# Side-chain replacements in a minibinder against a KANL3/Tex30 hydrolase-like protein

The target is the KANL3/Tex30 alpha/beta hydrolase-like domain-containing protein.

Target sequence: MTTRTRTESVDTPAGEARITWHPVPARTAARLVLAVSHGAGGGIEARDLQALAAVLPAQGVTVALVEQPWRVAGKKVAAAPKVLDEGWRGLWPALAKPGPPVVAGGRSAGARVACRTAAELGAAGVLALAFPLHPPGRPEKSRAGELTGAGRPTLVVQGGRDPFGRPGEFPVPAAQEPYELVEVPYADHGFAVPKKADLTQDEALGVITGAVAAWLAGLPV

Starting binder: MKKKVLENVQKESGTSEKDSKRFIKYLKEDLGSLLKAMDESDDDDAVAEIYFGQLSKFLEFNN

Computed backbone of the complex, before any changes:
Amino acid sequence: MTTRTRTESVDTPAGEARITWHPVPARTAARLVLAVSHGAGGGIEARDLQALAAVLPAQGVTVALVEQPWRVAGKKVAAAPKVLDEGWRGLWPALAKPGPPVVAGGRSAGARVACRTAAELGAAGVLALAFPLHPPGRPEKSRAGELTGAGRPTLVVQGGRDPFGRPGEFPVPAAQEPYELVEVPYADHGFAVPKKADLTQDEALGVITGAVAAWLAGLPV
Amino acid sequence: MKKKVLENVQKESGTSEKDSKRFIKYLKEDLGSLLKAMDESDDDDAVAEIYFGQLSKFLEFNN
């Protein structure tokens, strides 16, 4: 059985945000909420976010796709990181209201928001899709500290050709605060794969959904 | 135009010199209002993400 998606507006100190809920099937109980937000270059239409919303509810995971206030307001450029965090903090009570533990996540800029705020918000884990380890061409401008300092169990799903940081550039996880990293071969920052790659676009999305599903199943909740 | 940010995005994405020139022309001719908004931003990280998204779409459509 499928249950309808629904959209909810949430007032935050940074402005009006929006949650699109993909609930678990009727007559089943959700065991987790996976809340994921978009990056600075687009919205929740991103292929990775859509793939998660399509797959995970059948596995007992409610997926909440989050639109930041700047996106809801129709702005062309993302708000500053502090404002993104303010919006996310303001959304959190709505994400927690259904009752199950909430995994904080996002893609790109949204992954950084999740990492920076997860401990203070009490997130059950952090999902970082296409984590922007550094700006392209600027490896010295690393944000690795946001990832390693998230303070919660963390999964990174990263494209093998991501110019914001390739999997081999990521720091070795510390034994006491480990994170996991899964590579999507051939994929770029948007998880697009070249037409000639040995991995199709659908297979790349399957690596993402499979890795996330397995990781969520192993979370101690 | 935030030229260094764009150059880094193109270079690190493996974009050919030919396609990089085509993309710059496309940005100036077809995405002027977006370029203006990006030029007014203080957030080079967000600008890099936007350039990447547009470059990726451009190459997919035009190749």
């Amino acid at each position: 059985m499928t249950t309808r998606t629904r959209t909810e507006s949430v007032d935050t100190p940074a402005g009006e945000a929006r949650i699109t809920w993909h609930p678990v099937p009727a007559r089943t109980a959700a065991r987790l909420v996976l809340a994921v937000s978009h990056g600075a270059g687009g919205g929740i239409e991103a292929r990775d976010l859509q793939a998660l919303a399509a797959v995970l509810p059948a596995q007992g995971v409610t997926v909440a796709l989050v639109e930041q206030p700047w996106r809801v307001a129709g702005k062309k450029v993302a708000a500053a990181p502090k404002v993104l965090d303010e919006g996310w903090r303001g959304l959190w009570p709505a994400l927690a209201k259904p009752g199950p533990p909430v995994v904080a996540g996002g893609r790109s800029a949204g992954a950084r928001v999740a990492c920076r705020t997860a401990a203070e918000l009490g997130a059950a884990g952090v999902l970082a899709l296409a984590f922007p380890l550094h700006p392209p061409g600027r490896p010295e401008k690393s944000r690795a500290g946001e990832l390693t300092g998230a303070g919660r169990p963390t999964l990174v799903v990263q494209g093998g050709r991501d110019p914001f940081g390739r999997p081999g550039e990521f720091p070795v996880p510390a034994a006491q605060e480990p994170y996991e990293l899964v590579e999507v071969p051939y994929a770029d920052h948007g998880f697009a794969v070249p037409k000639k790659a040995d991995l199709t676009q659908d297979e790349a999305l399957g690596v993402i959904t499979g890795a996330v599903a397995a990781w969520l199943a192993g979370l101690p909740v | 135009m935030k030229k260094k940010v764009l150059e880094n995005v193109q270079k690190e994405s493996g974009t050919s010199e030919k396609d990089s020139k085509r993309f710059i022309k496309y940005l100036k001719e077809d995405l002027g209002s977006l370029l203006k908004a990006m030029d007014e931003s203080d957030d080079d990280d967000a600008v890099a993400e936007i350039y990447f998204g547009q470059l990726s779409k451009f190459l997919e459509f035009n190749n």

Every statement about binding here comes from a prediction of the interface, so structures and outcomes alike are computed rather than measured.

## Round 1: p.Glu12Gly

Glu12, in binder helix 1, lies against target Pro136 and Gly137 and holds target Arg166 through a salt bridge and a backbone hydrogen bond. With glycine, the design ranks far worse than its parent, the starting binder.

Gly12 only grazes that loop, the Arg166 links disappear, and binder Asn8 loses its hold on the loop too. The lost contacts probably matter, as may glycine's low helix propensity.

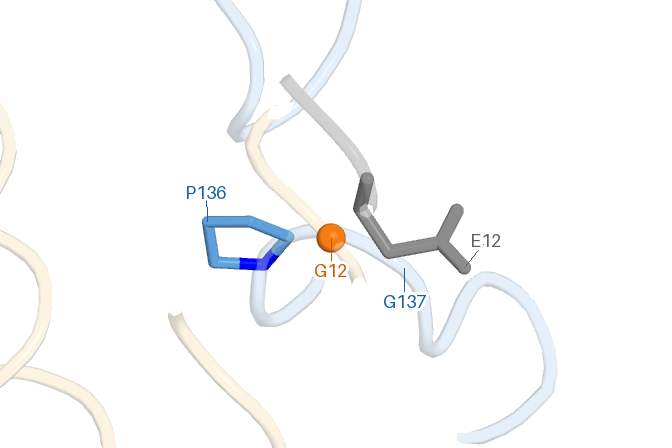
p.Glu12Gly near target Pro136 and Gly137, with the old binder laid onto the new pose (old side chain gray, new residue orange, target blue). Each close-up shows one of several predicted models, with close polar atoms joined by dashes; the discussion ignores those that don't recur across predictions.

## Round 2: p.Ala37Gln

Ala37, in binder helix 2, just brushes target Lys76 and Val77. Glutamine leaves the ranking about level, and the parent stays.

The longer side chain rests against Lys76, but that extra contact apparently adds little.

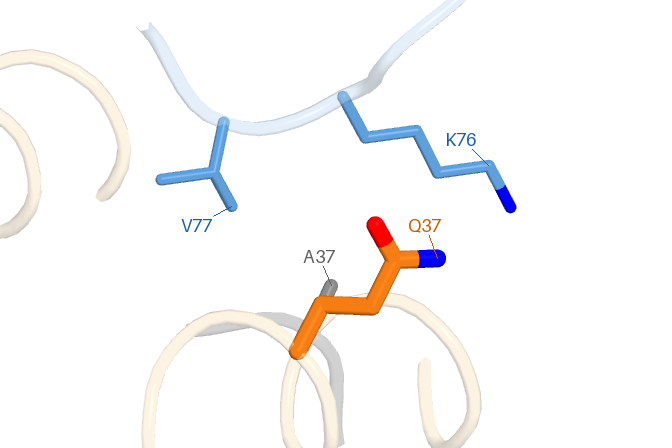
p.Ala37Gln beside target Lys76 and Val77.

## Round 3: p.Phe52Ser

In binder helix 3, Phe52 sits against target Pro163, Phe164, Asp188 and His189. The serine variant comes out roughly even in the prediction and is not kept.

Ser52 hardly reaches this patch. Elsewhere, binder Ala48 meets target Pro136, binder Ile50 meets target Gly41, and binder Ser56 hydrogen-bonds to target Asp188. These gains may offset the missing ring.

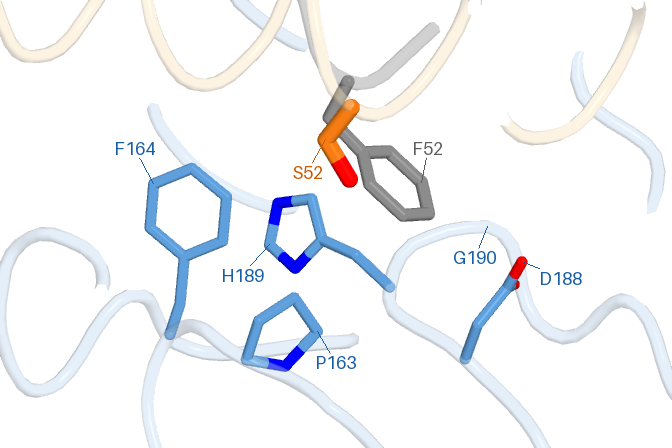
p.Phe52Ser with target Pro163, Phe164, Asp188, His189 and Gly190.

## Round 4: p.Ser33Asn

Ser33, in binder helix 2, hydrogen-bonds to target Lys76. Asparagine makes the modelled interaction much weaker.

Asn33 finds no lasting partner on the target. Although also polar, its larger amide may not fit the geometry that suits a hydroxyl.

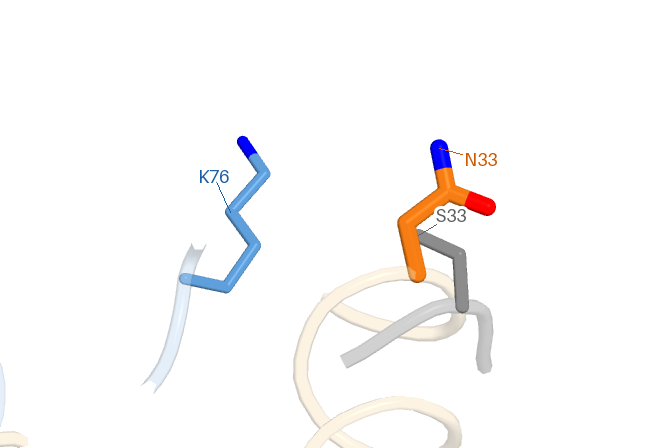
p.Ser33Asn near target Lys76.

## Round 5: p.Val9Ile

Val9, in binder helix 1, leans on target Pro136. Isoleucine is predicted to impair binding.

Ile9 keeps no steady target contact, and binder Asn8 lets go of target Pro136 and Gly137. The extra carbon may nudge helix 1 off the loop, outweighing new contacts along helix 3.

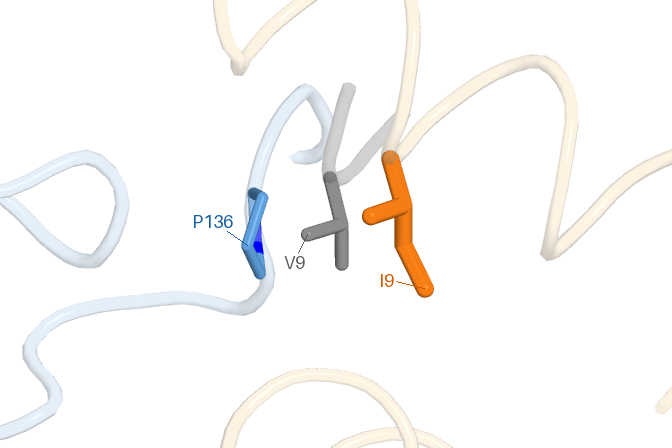
p.Val9Ile next to target Pro136.

## Round 6: p.Ser56Tyr

Ser56, in binder helix 3, makes only glancing contact with target Asp188. By the model, the tyrosine variant is far less likely to bind.

Tyr56 presses against Asp188, and binder Ile50 reaches target Gly41. One possible cost is that the ring shields a carboxylate from water without supplying a hydrogen bond.

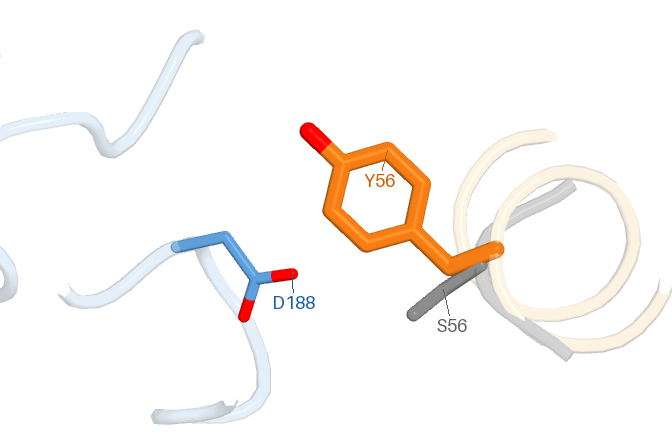
p.Ser56Tyr beside target Asp188.

## Round 7: p.Glu49Ala

From binder helix 3, Glu49 hydrogen-bonds to target Ser108 and the backbone of Ala40 and Ala109, while lying against Ala40 and Phe164. Alanine comes out behind in the prediction.

Only the nonpolar contact with target Ala40 survives. Backbone amides and a hydroxyl are good partners for a carboxylate, so the missing hydrogen bonds are the likely cause.

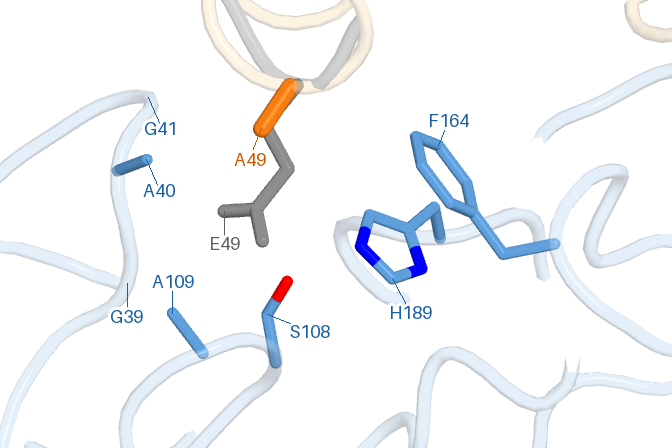
p.Glu49Ala among target residues including Ala40, Ser108, Ala109 and Phe164.

## Round 8: p.Glu12Lys

This replacement reverses the charge of binder Glu12, which touches target Pro136 and Gly137 and pairs with Arg166. The modelled interaction weakens sharply.

Lys12 retains only the Gly137 contact, and binder Asn8 sits less snugly on the loop. Some helix 3 contacts also shift, but a positive charge near Arg166 is the more obvious suspect.

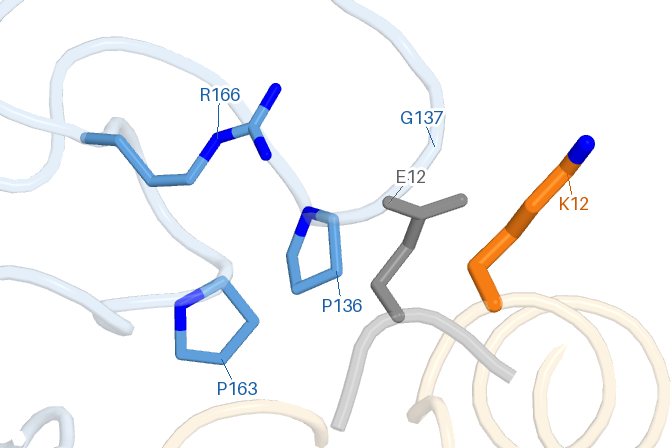
p.Glu12Lys with target Pro136, Gly137, Pro163 and Arg166.

## Round 9: p.Ser41Phe

Ser41, in a binder loop, scarcely reaches target Val77. Phenylalanine here ranks far below the parent.

The ring settles against target Val77 and Ala78. That looks like a reasonable hydrophobic match, so the contacts don't explain the drop.

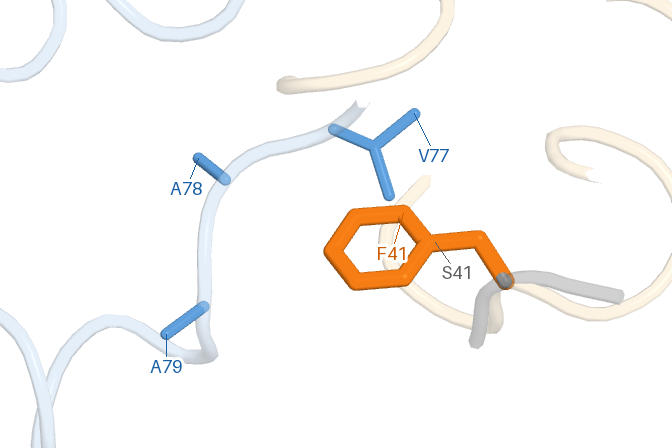
p.Ser41Phe near target Val77, Ala78 and Ala79.

## Round 10: p.Met38Trp

Met38, in binder helix 2, also skims target Val77. Tryptophan is predicted to impair binding severely.

The variant cannot be placed reliably on the target, so its contacts are unknown. A rigid indole might disturb the binder's own helix packing, though that is speculation.

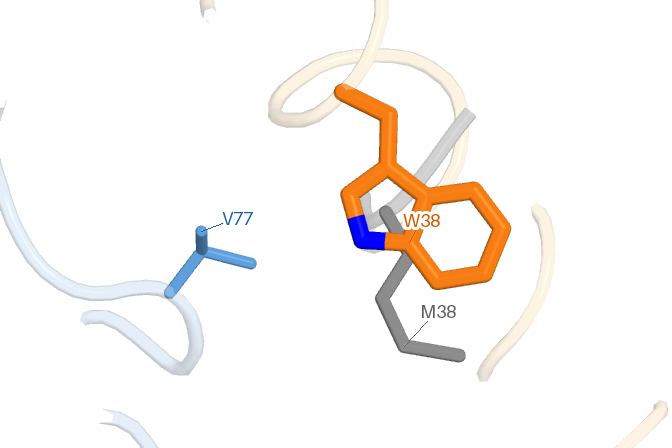
p.Met38Trp with target Val77.

## Round 11: p.Gly53Ser

Gly53, in binder helix 3, has no consistent contact with the target. With serine the design ranks better, and it becomes the parent.

Ser53 nestles against target Gly41 and hydrogen-bonds to its backbone. A loop glycine leaves its main chain accessible, which probably suits a small hydroxyl. Replacing the binder's glycine may also steady the helix.

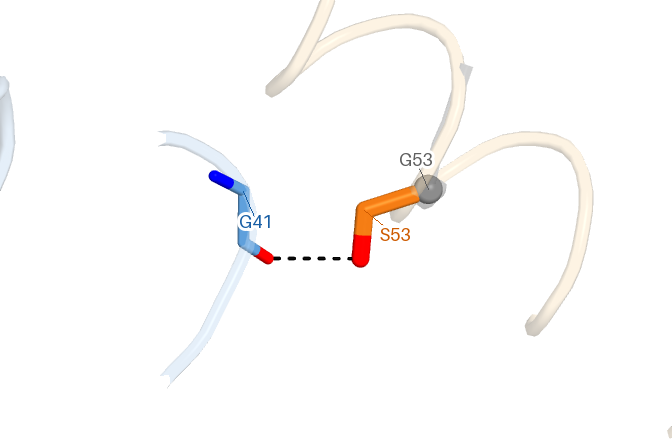
p.Gly53Ser beside target Gly41.

## Round 12: p.Glu49Ser

In the parent carrying Ser53, binder Glu49 still hydrogen-bonds to target Ala40, Ser108 and Ala109 and touches Phe164. Serine at position 49 makes binding less likely, by the model.

Like alanine, it merely rests on Ala40. Polarity alone seems insufficient when the side chain is too short to reach its partners.

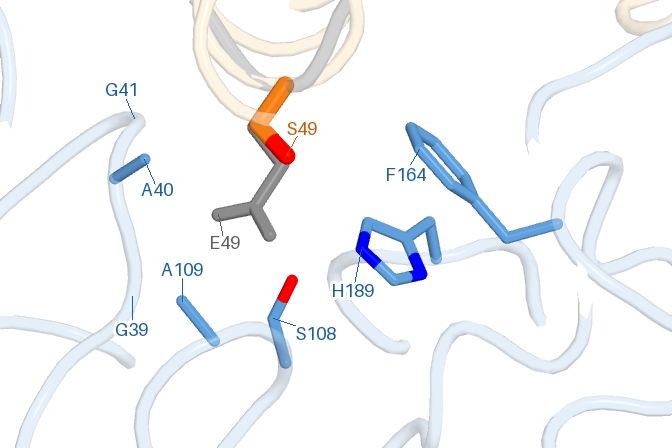
p.Glu49Ser among target residues including Ala40, Ser108, Ala109 and Phe164.

## Round 13: p.Glu12Asp

In this parent, binder Glu12 lies along target Pro136, Gly137 and Pro163, without the Arg166 salt bridge. Aspartate falls far behind in the prediction.

Asp12 touches the same residues, but binder Val9 loses target Pro136, and binder Glu49 loses target Ala109 and Phe164. Since the charge is unchanged, the shorter side chain may be shifting how the binder sits. Aspartate is also a poorer helix former.

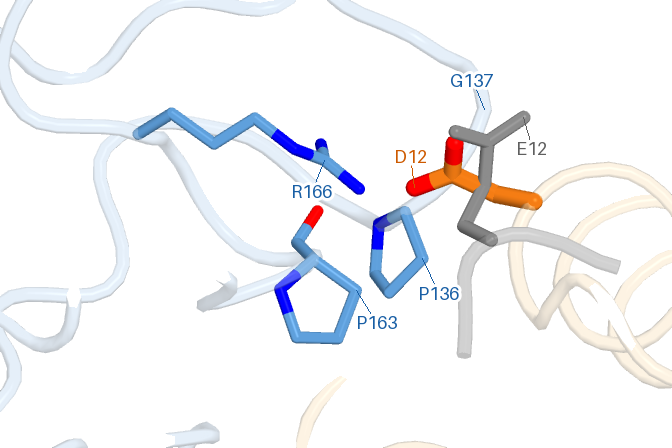
p.Glu12Asp near target Pro136, Gly137, Pro163 and Arg166.

## Round 14: p.Phe52Tyr

Tyrosine adds a hydroxyl to binder Phe52, whose ring meets target Pro163, Phe164, Asp188 and His189. The variant ranks worse.

Tyr52 keeps those neighbours and hydrogen-bonds to Asp188. Binder Glu49, however, trades its links to target Ala109 and Phe164 for contact with Gly39 and Gly41. As serine is tolerated here, the trouble may be extra length that unseats Glu49.

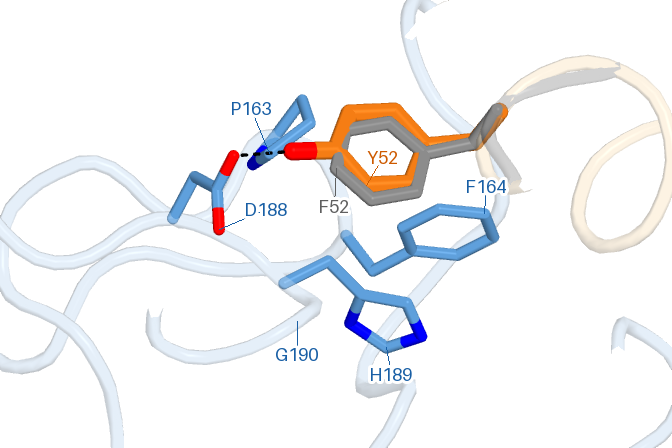
p.Phe52Tyr with target Pro163, Phe164, Asp188, His189 and Gly190.

## Round 15: p.Asp45Met

Asp45, in binder helix 3, forms salt bridges with target Arg112 and Arg143. Methionine strengthens the modelled interaction and is carried forward alongside Ser53.

Met45 gives up the ion pairs and tucks against target Pro132, His134, Pro135 and Phe164. Covering these rings with a flexible hydrophobic chain is plausibly worth more than salt bridges that compete with water.

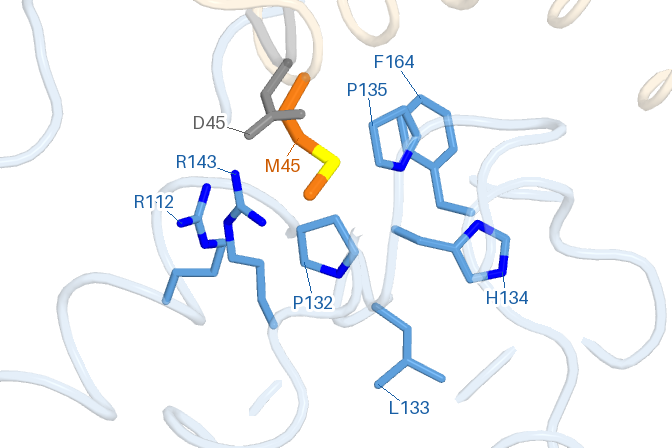
p.Asp45Met among target Arg112, Pro132, Leu133, His134, Pro135, Arg143 and Phe164.

## Round 16: p.Glu12Ile

With Met45 in the parent, binder Glu12 again pairs with target Arg166 and touches Pro136 and Gly137. Isoleucine ranks much worse.

Ile12 contacts target Pro136 and Pro163 but cannot form the salt bridge. Binder Asn8 loosens from Pro136, and binder Glu49 shifts from target Ala109 and Phe164 toward Gly39 and Gly41. Hydrophobic contact appears unable to replace glutamate's combination of reach and charge.

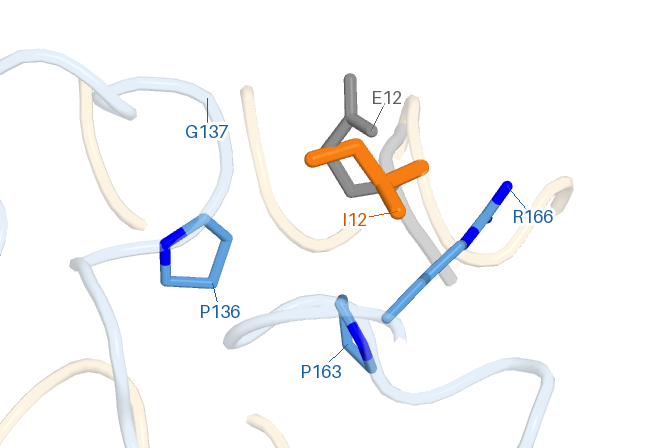
p.Glu12Ile beside target Pro136, Gly137, Pro163 and Arg166.

## Round 17: p.Asn8Thr

Asn8, in binder helix 1, fits against target Pro136 and Gly137 and hydrogen-bonds to the Pro136 backbone. Threonine leaves the design much less likely to bind, by the model.

Thr8 still touches Pro136, but the hydrogen bond and the Gly137 contact are gone. Binder Val9 loses Pro136 as binder Ala48 gains it, and binder Phe52 loses target Pro163. The short, branched side chain probably cannot reach the carbonyl as asparagine's amide does.

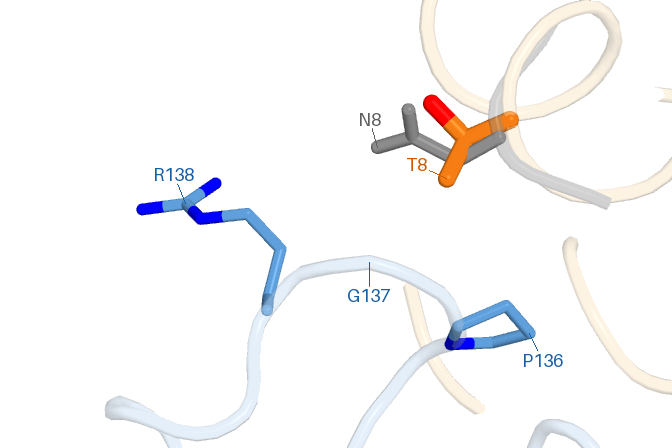
p.Asn8Thr near target Pro136, Gly137 and Arg138.

## The best design: p.Asp45Met with p.Gly53Ser

The design carrying both replacements ranks far better than the start, and its interface is predicted with confidence.

Final sequence: MKKKVLENVQKESGTSEKDSKRFIKYLKEDLGSLLKAMDESDDDMAVAEIYFSQLSKFLEFNN

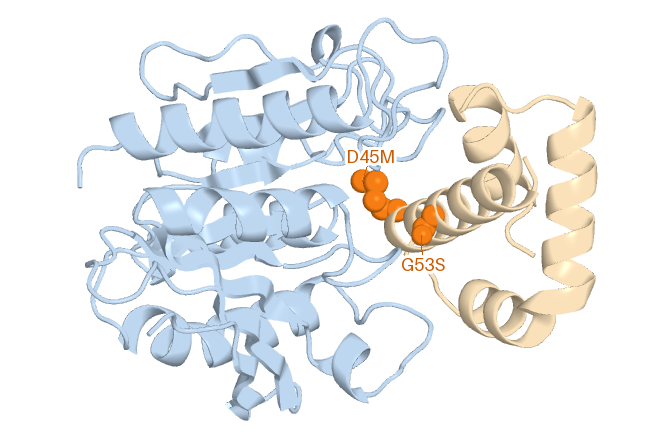
The whole final complex, with the target pale blue, the binder pale orange, and the side chains of binder Met45 and Ser53 as orange spheres.

## What this target wants from a binder

The site is mostly loops, and the predictions favor side chains of the right length to reach their backbone. On binder helix 3, that means Glu49 for target Ala40, Ser108 and Ala109, and a small hydroxyl at position 53 for target Gly41. At binder position 45, they prefer hydrophobic methionine, against target Pro132, His134, Pro135 and Phe164, to a salt-bridging aspartate.

On binder helix 1, the predictions favor the amide of Asn8, compact Val9 and long, acidic Glu12 around target Pro136, Gly137 and Arg166. Even conservative replacements at these positions rank worse.

Binder Leu34, Ile50 and Glu60 meet target Lys76, Val77 and Arg47 respectively, though none is tested by replacement. Binder position 33 favors serine over asparagine, even though its hydrogen bond is absent from the final interface. Binder position 52 tolerates serine in the starting design, while tyrosine ranks worse in the Ser53 parent.

The predictions also disfavor large aromatics at binder positions 38, 41 and 56, on the rim of the site. An added contact is not necessarily a gain, so check whether binder Asn8, Glu12 and Glu49 keep their partners after each replacement.